An aspartate sits in a short helical turn of the stress responsive alpha-beta barrel from Rhodobacterales, just ahead of a hydrophobic stretch of strand. This is the site for a ranked series of antibody Fv variants. Every structure and every verdict on binding here comes from computation, with no experiment behind it.

Target sequence: MILHCVFCNFSDEARAVEQHAVLSELRDFALSIRRCMSAEFGPNRDFEQKTQDYSYGFVLQFKDKDALDEYAKHPTHMALAARLVDLCVGGADSILVYDLEVED

Starting Fv: VH: QVQLVQSGAEVKKPGASVKVSCKASGYTFTFYAIHWVRQAPGQGLEWMGYIFPALDLEKYAQNFQDRVTMTRDTSISTAYMELSRLRSDDTAVYYCARRDSGASKKLDSYWGQGTTVTVSS VL: DIVMSQSPSSLSASVGDRVTITCKSSQSVYLPRSGRNMFAWYQQKPGKSPKLLIYWGNKLQSGVPDRFSGSGSGTDFTLTISSLQPEDFATYYCQQFYRSWTFGQGTKLEIK

In silico complex, binder last:
Amino acid sequence: MILHCVFCNFSDEARAVEQHAVLSELRDFALSIRRCMSAEFGPNRDFEQKTQDYSYGFVLQFKDKDALDEYAKHPTHMALAARLVDLCVGGADSILVYDLEVED
Amino acid sequence: QVQLVQSGAEVKKPGASVKVSCKASGYTFTFYAIHWVRQAPGQGLEWMGYIFPALDLEKYAQNFQDRVTMTRDTSISTAYMELSRLRSDDTAVYYCARRDSGASKKLDSYWGQGTTVTVSS
Amino acid sequence: DIVMSQSPSSLSASVGDRVTITCKSSQSVYLPRSGRNMFAWYQQKPGKSPKLLIYWGNKLQSGVPDRFSGSGSGTDFTLTISSLQPEDFATYYCQQFYRSWTFGQGTKLEIK
């Protein structure tokens, strides 16, 4: 199992409608990938006050790296990722990506 | 620690292309965008775009969008910027740069040494 | 895009002078949630890469002398050098990193 973890800066509240739209579309697309097992999205509560620039995140669970690659290389994902990054304060410099290998 | 080392100076004719490399070391290459910035002689800093390996994504400044291609080779931690259909006003020093993500108390910036590209007939 | 307007374009000053450079962004670069501005000041000397002086509008980078300070928020920012030293003659650029990167046109600081 691969957890594709993405954390970003959605602090610009004037763009909240667009941010919601791209996240909704991304979630729907990820779940259309047959071997995408789950998609969880939410605000970063930052309880330890260590990640101020990462206000929001999502975790997509893929069965394997081949499923992640199918998602990542798909033209639909590339268009959604470009929209996501453009809606982030700081753009690509405010996005953190982890790919965690976990047990099934 | 963090270093960005660029390829050497280039002399090109109008209409040619140039490909500048930027080899990164001292950090996990795929976690950070590499930005490209140029500076014509006696002029200011002009942002050209970035490549972001983590999402396999690039973004170009509007006035370069039809002539620039940014790529990477993650196996050797190297980013590339290719500028096509060169003109004499593309003569500049080309920099690659990286910024820290805003996770901590500091926000460092790291720049390559620059690559001089001269376009002359 | 966010346009950065820097003033003055050039400035002549003597060692020991107090110098101010201003920069205005076409839209706010302030983040209320973090209390930070996505704004930086750079110094560049001939033949060298730009050097970060100040980030988040007012935070001094490690190794930068405390005669440098940044102030302002939102759209209006100021770089101040309290007592100019010989090594401070350079070109200074403001930068926003709220969305993409844009730089001011630069302020060349020359010895009088």

Numbering runs sequentially along each chain. Antibody residues are marked heavy or light, and all others belong to the target. The reference is the best design so far.

At the start, the aspartate, Asp93, takes hydrogen bonds from heavy His35 and light Trp101. CDR-H2 covers Ala92, Ile95, Val97 and the helix bearing Ala81 and Val85, while heavy Lys59 pairs with Asp86. Light Leu31, light Met38 and light Tyr98 gather around Val89.

Round 1 changes heavy aspartate 56 to asparagine and heavy serine 101 to asparagine, and the pair is predicted to boost binding. Heavy Asp56 only grazes Met78, whereas heavy Asn56 rests on Ala72 and hydrogen bonds to its backbone, plausibly because an amide can donate a hydrogen bond and a carboxylate cannot. Heavy position 101 trades a hydrogen bond to Tyr54 for packing on Leu96. The credit cannot be divided, and both substitutions enter the reference.

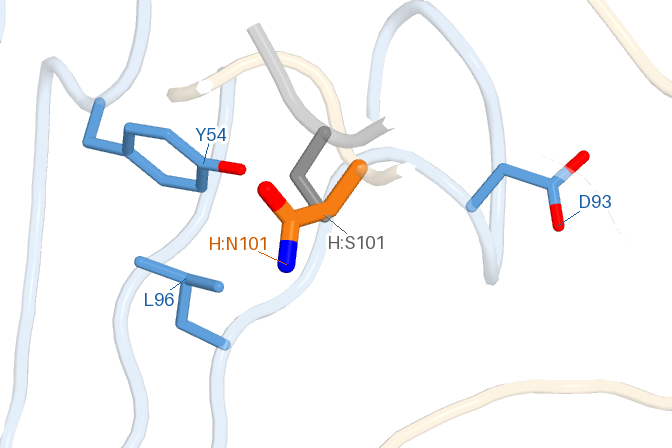
Heavy serine 101 to asparagine beside Tyr54, Asp93 and Leu96, with the old side chain gray, the new one orange and target residues blue. Only one of the repeated predictions is pictured each time, with dashes for its possible hydrogen bonds; the text follows the consensus of the predictions, so the two can differ.

Round 2 takes heavy tyrosine 50 to isoleucine and light tyrosine 98 to isoleucine. The predicted effect is strongly negative. In the reference, heavy Tyr50 lies on Ala92, and light Tyr98 covers Val89 while its backbone bonds to that of Gly90. The variant cannot be placed reliably, so it is only an inference that short, branched side chains fail to replace these rings.

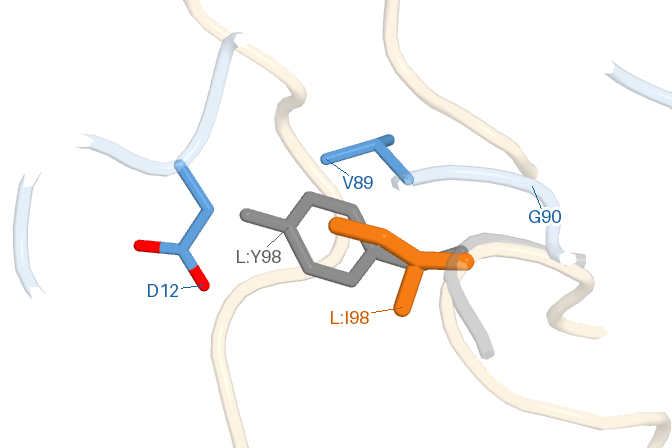
Light tyrosine 98 to isoleucine, laid onto the earlier design's pose, with Asp12, Val89 and Gly90.

In round 3, heavy phenylalanine 52 to leucine with heavy arginine 99 to glutamate scores far below the reference. Heavy Phe52 normally spans Ala92 and Ile95, and heavy Arg99 lies at the fringe of Asp93. No trustworthy complex emerges. A smaller hydrophobic surface could be responsible, as could a negative charge placed near the aspartate.

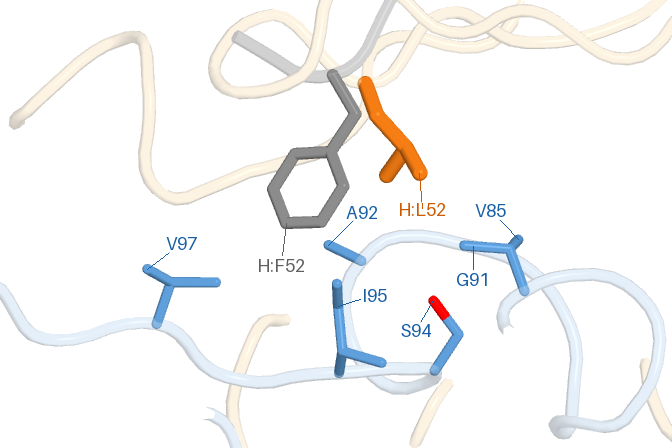
Heavy phenylalanine 52 to leucine among Val85, Ala92, Ile95 and Val97.

Round 4 combines heavy leucine 55 to phenylalanine with heavy arginine 99 to glutamine and is predicted to weaken binding greatly. Heavy Leu55 fits against Ile95 and Val97 in the reference, where a rigid ring may be too bulky. Glutamine also removes the positive charge near Asp93. Without a dependable pose, either explanation remains possible.

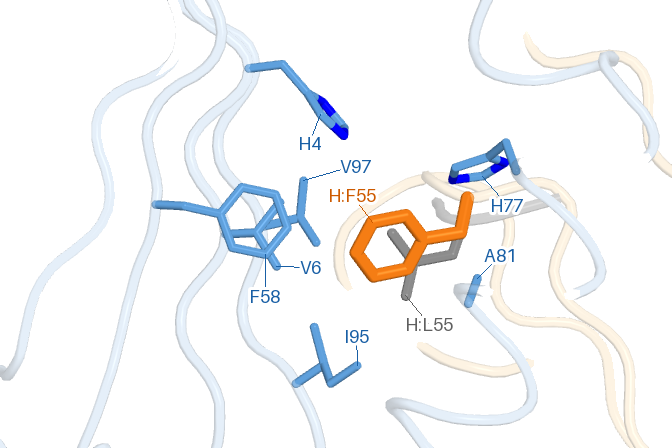
Heavy leucine 55 to phenylalanine, with His77, Ala81, Ile95 and Val97.

Heavy alanine 54 to tyrosine and light leucine 31 to methionine, in round 5, are predicted to diminish binding. Heavy Ala54 sits on Val97, but the tyrosine merely brushes His4 and Ala72, and neighbouring heavy Leu55 leaves Ile95 and Val97 for Ala81. Light Met31 keeps Val89 and adds Asn9. The likelier cost is therefore the large ring shifting CDR-H2 off the strand.

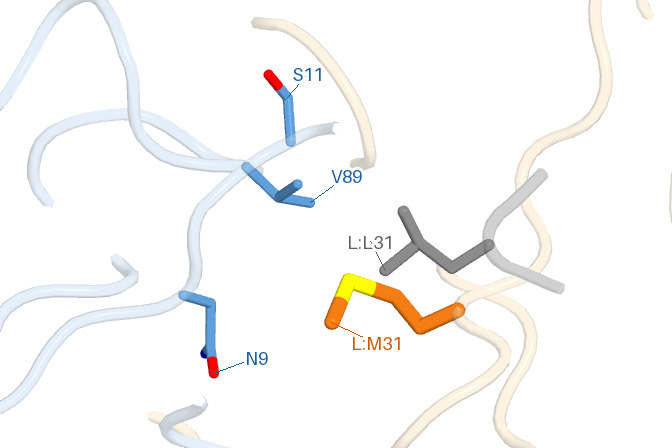
Light leucine 31 to methionine near Asn9, Ser11 and Val89.

Round 6 brings heavy leucine 55 to histidine and heavy lysine 59 to tyrosine, a combination predicted to be severely damaging. One puts a polar ring where leucine meets Ile95 and Val97, and the other removes the charge that pairs with Asp86. Either could matter, but the modelled complex is too uncertain to tell.

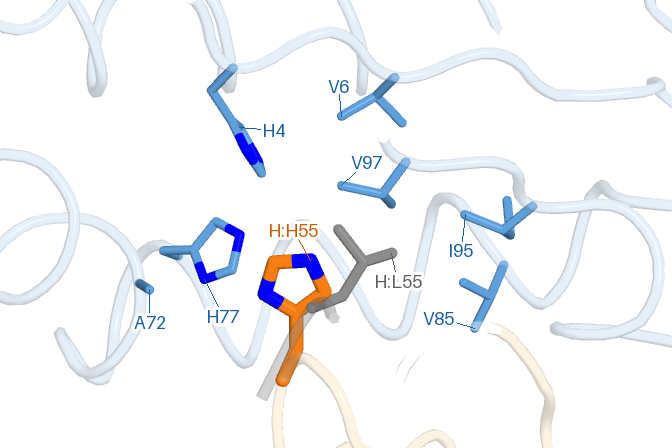
Heavy leucine 55 to histidine, with His77, Val85, Ile95 and Val97.

With heavy tyrosine 50 to leucine and heavy phenylalanine 52 to isoleucine, round 7 scores far below the reference. Both original rings touch Ala92, and heavy Phe52 also reaches Ile95. The replacements are hydrophobic yet yield no convincing pose, which suggests that this patch needs the reach or flat shape of at least one ring.

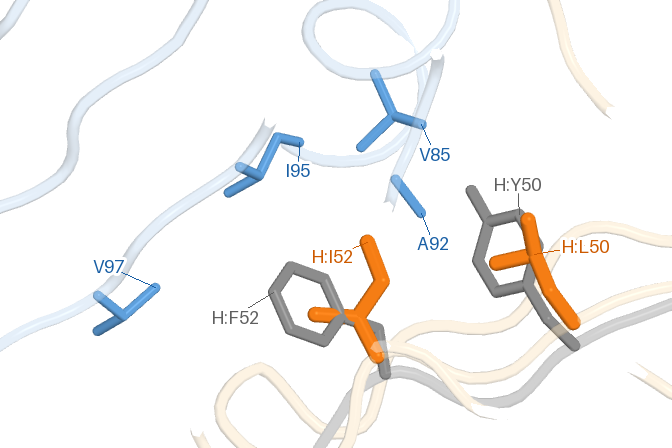
Heavy phenylalanine 52 to isoleucine and heavy tyrosine 50 to leucine, facing Val85, Ala92, Ile95 and Val97.

Round 8 changes heavy glycine 102 to arginine and light tyrosine 98 to phenylalanine, and predicted binding is about unchanged. Heavy Arg102 keeps the backbone hydrogen bond to Tyr54, lies along Tyr54, Ser94, Ile95 and Leu96, and bonds to the Ile95 backbone. Light Phe98 preserves the Val89 and Gly90 contacts, so these do not need the hydroxyl. The added contacts bring no net gain, perhaps because partly burying a charge is costly. The round 1 design remains the reference.

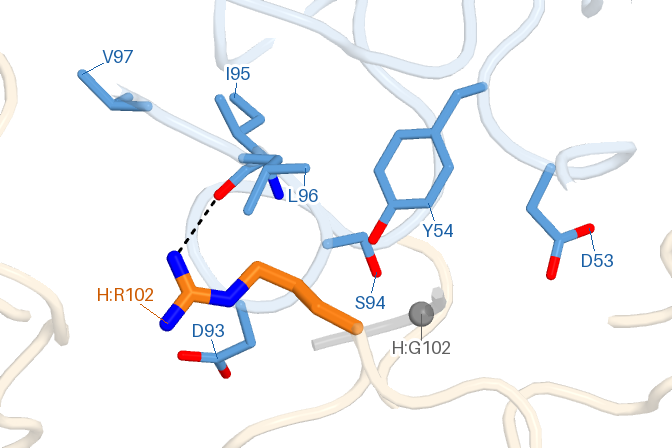
Heavy glycine 102 to arginine alongside Tyr54, Ser94, Ile95 and Leu96.

Round 9 makes a single substitution, light leucine 31 to histidine, which is predicted to strengthen binding. Leucine offers only packing on Val89. Histidine retains this and hydrogen bonds to Asn9 and the Phe10 backbone, so its ring appears to suit a border between hydrophobic and polar surface. Elsewhere, heavy Ala103 meets Leu96 and light Arg33 meets Ser55. This variant becomes the reference.

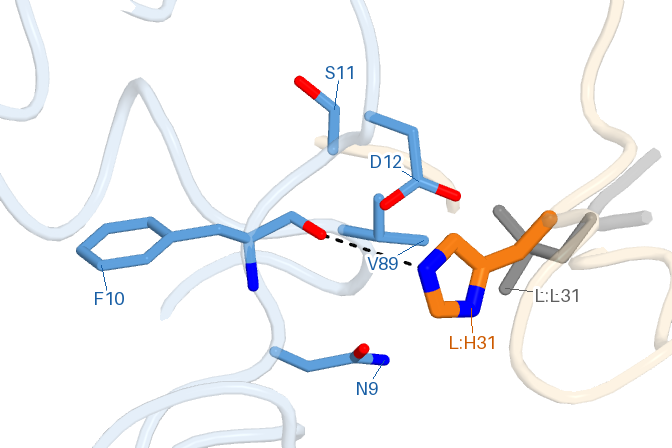
Light leucine 31 to histidine with Asn9, Phe10, Ser11, Asp12 and Val89.

For round 10, heavy glycine 102 to isoleucine and light proline 32 to serine, the predicted effect is positive. Heavy position 102 exchanges its backbone bond to Tyr54 for one to the Asp93 backbone, and its new side chain settles against Val89, Asp93 and Ser94. Light Pro32 has no lasting contact, whereas serine bonds to Asp12 through both side chain and backbone, plausibly using the amide hydrogen that proline lacks. Heavy Asn101 gains bonds to Tyr54 and the Asp93 backbone, although it and heavy Phe31 leave Leu96. Either substitution may contribute, and both carry forward.

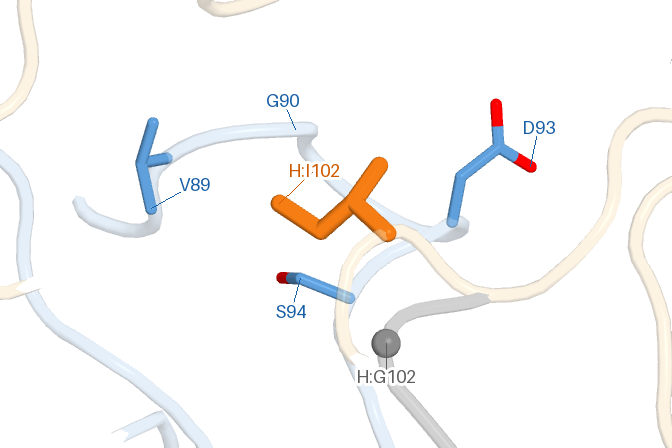
Heavy glycine 102 to isoleucine, with the old binder laid onto the new pose, near Val89, Gly90, Asp93 and Ser94.

Round 11 takes heavy asparagine 101 to histidine and heavy isoleucine 102 to leucine, and the pair is predicted to be advantageous. Heavy His101 keeps a bond to the Ile95 backbone, gives up those to Tyr54 and Asp93, and lays its ring on Ile95 and Leu96. Heavy Leu102 releases Val89 but holds Asp93 and Ser94. Heavy Tyr50 gains a bond to the Ala92 backbone, while light Arg36 loses its salt bridge to Asp53. A closer fit along the strand may outweigh the lost polar contacts. The reference takes both substitutions.

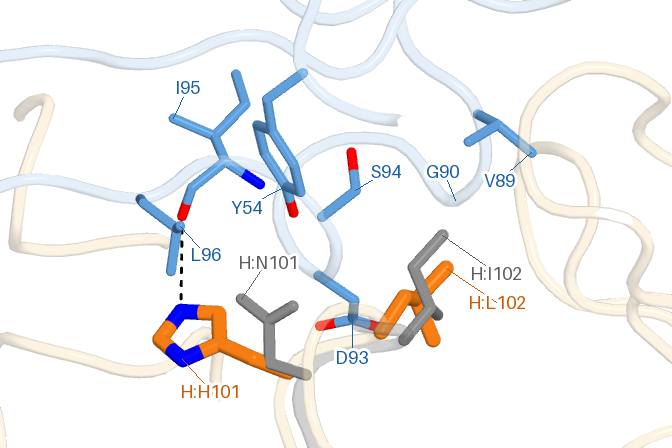
Heavy asparagine 101 to histidine and heavy isoleucine 102 to leucine, with Tyr54, Asp93, Ser94, Ile95 and Leu96.

Heavy phenylalanine 31 to glutamine, in round 12, scores about level with the reference and is not kept. Either side chain only skims Val97, consistent with a peripheral position. The bond from heavy His101 to Ile95 and a salt bridge from light Arg99 to Glu13 drop out at no evident cost.

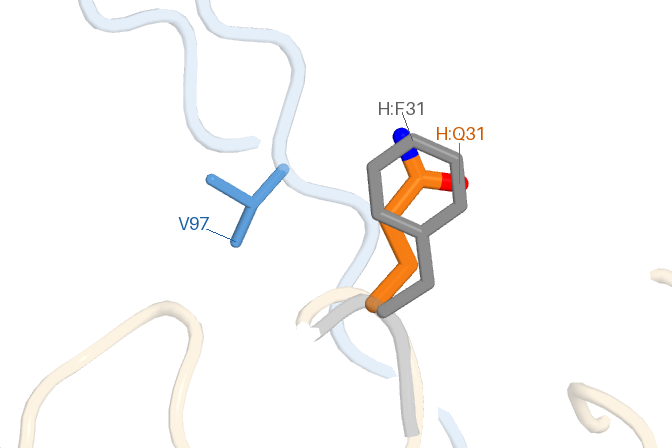
Heavy phenylalanine 31 to glutamine next to Val97.

Round 13 pairs heavy alanine 54 to leucine with heavy asparagine 56 to aspartate, and the predicted effect is negative. Despite its size, leucine makes less contact with Val97 than alanine does. Aspartate gives up Ala72 and returns to grazing Met78. Heavy Leu55 also loses Ile95 and Val97, and heavy Leu57 loses Ala81. These losses echo round 5 and point to crowding at heavy position 54, though the missing amide may share the blame.

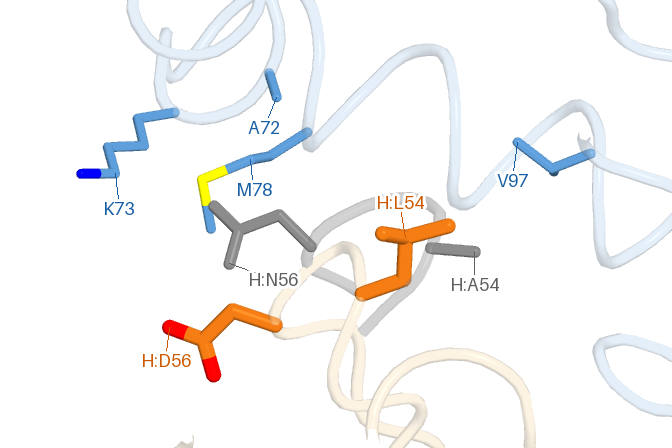
Heavy asparagine 56 to aspartate and heavy alanine 54 to leucine, with Ala72, Lys73, Met78 and Val97.

In round 14, heavy phenylalanine 31 to methionine and light serine 32 to glycine are predicted to be tolerated, with no clear gain. Methionine makes fuller contact with Val97. Glycine loses the side-chain bond to Asp12 but keeps the backbone one, hinting that the backbone matters more here, unless the two substitutions offset each other. The reference stands.

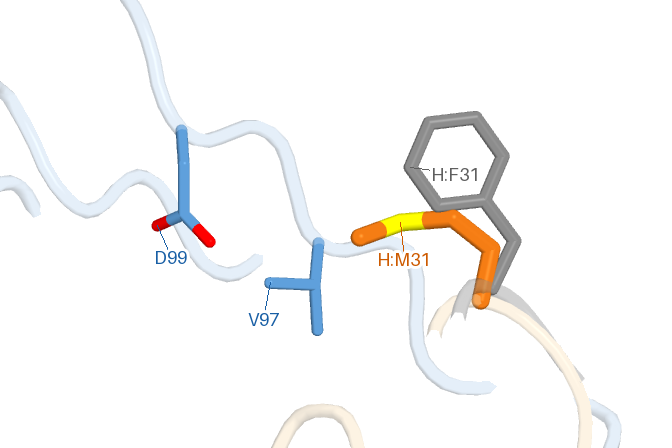
Heavy phenylalanine 31 to methionine near Val97 and Asp99.

Round 15, heavy phenylalanine 52 to serine with light tryptophan 101 to tyrosine, is predicted to weaken binding. Heavy Phe52 covers Ala92, Ile95 and Val97, while serine hardly reaches Ala92, and heavy Ala54 and heavy Leu55 both slip off Val97. Light Tyr101 hydrogen bonds to Asp93, which the reference tryptophan now only brushes, but this apparently cannot repay the lost packing.

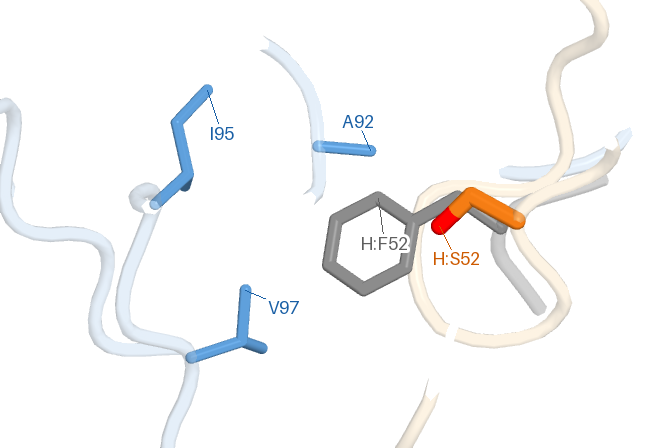
Heavy phenylalanine 52 to serine opposite Ala92, Ile95 and Val97.

Round 16 changes light tyrosine 30 to tryptophan, and the predicted effect is neutral. Both rings stay at the margin of Asp12 and no other contact changes, so the larger ring seems to have nothing to engage. The reference keeps its tyrosine.

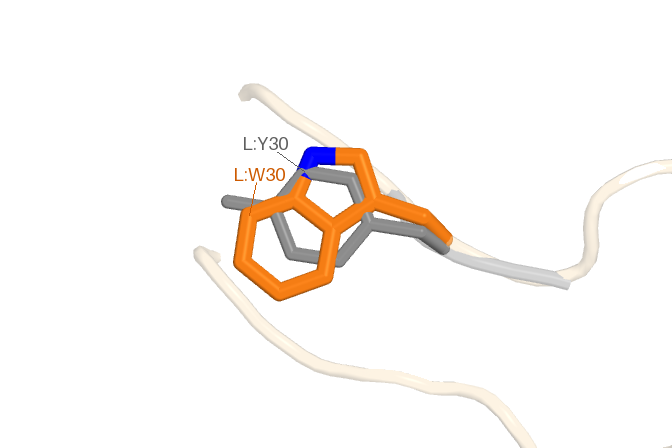
Light tyrosine 30 to tryptophan, with no target residue near enough to draw.

Heavy tyrosine 50 to threonine, alone in round 17, is predicted to diminish binding. Tyrosine both rests on Ala92 and bonds to its backbone, whereas threonine makes no persistent contact. Heavy Ala54 loses Val97, and heavy Leu55 loses Ile95 and Val97. Threonine's hydroxyl presumably falls short, and the tyrosine may also help seat the rest of the loop.

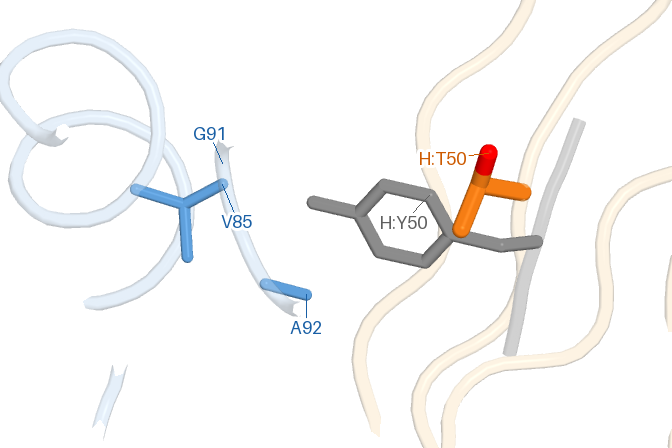
Heavy tyrosine 50 to threonine with Val85, Gly91 and Ala92.

Round 18 combines heavy leucine 55 to isoleucine with heavy leucine 102 to tryptophan and scores below the reference. Heavy Ile55 exchanges firm packing on Ile95 and Val97 for glancing contacts with His77, Ala81, Val85 and Val97. Heavy Trp102 touches Val89, Gly90 and Ser94 but lacks the backbone bond to Asp93, and heavy Tyr50 loses its bond to Ala92. Light Arg36 regains Asp53 and light Trp101 bonds to Asp93, without making up the difference. Poor shape at either substituted position could explain the result.

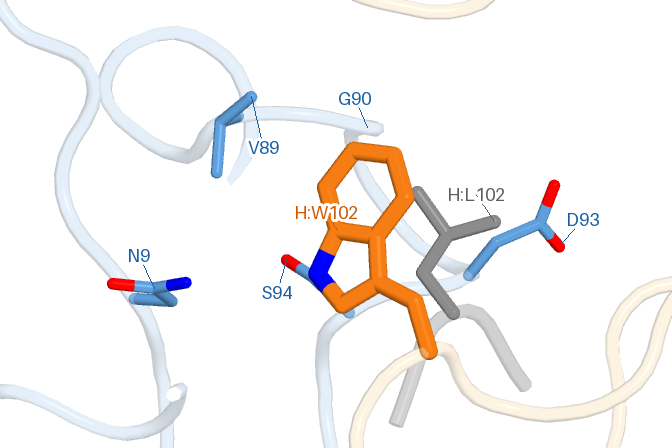
Heavy leucine 102 to tryptophan among Asn9, Val89, Gly90, Asp93 and Ser94.

The best design overall is the round 11 variant, which scores far above the start and has a confidently predicted interface. It differs from the start by heavy Asn56, heavy His101, heavy Leu102, light His31 and light Ser32.

Final Fv: VH: QVQLVQSGAEVKKPGASVKVSCKASGYTFTFYAIHWVRQAPGQGLEWMGYIFPALNLEKYAQNFQDRVTMTRDTSISTAYMELSRLRSDDTAVYYCARRDHLASKKLDSYWGQGTTVTVSS VL: DIVMSQSPSSLSASVGDRVTITCKSSQSVYHSRSGRNMFAWYQQKPGKSPKLLIYWGNKLQSGVPDRFSGSGSGTDFTLTISSLQPEDFATYYCQQFYRSWTFGQGTKLEIK

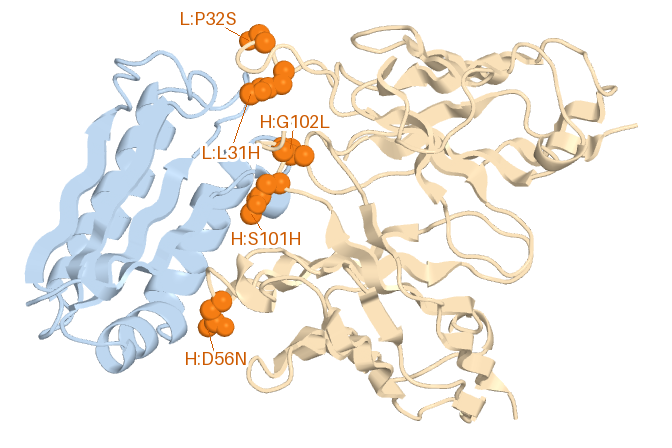
The whole final complex, with the target pale blue, the binder pale orange and side chains that differ from the start as orange spheres.

The predictions favor a binder that closely covers Ala92, Ile95 and Val97, using tyrosine at heavy 50, an aromatic ring at heavy 52, a small residue at heavy 54 and leucine at heavy 55. Beside this patch, the preferred design has an amide at heavy 56 for the Ala72 backbone, heavy Leu57 on the helix and heavy Lys59 opposite Asp86. Around Asp93 it retains heavy His35 and heavy Arg99, with histidine at heavy 101 and a medium aliphatic residue at heavy 102 combining packing with hydrogen bonds to the target backbone. On the light chain, the models favor histidine at 31, a backbone free to bond with Asp12 at 32, and a ring at 98 over Val89. Heavy 31 and light 30 appear to allow variation.

Designs fare worse in the predictions when they remove the CDR-H2 rings, enlarge heavy 54, reshape heavy 55, or give up the positive charge at heavy 59 or heavy 99. Most of these preferences rest on paired substitutions, and those for heavy Tyr50 and light His31 have the most direct support.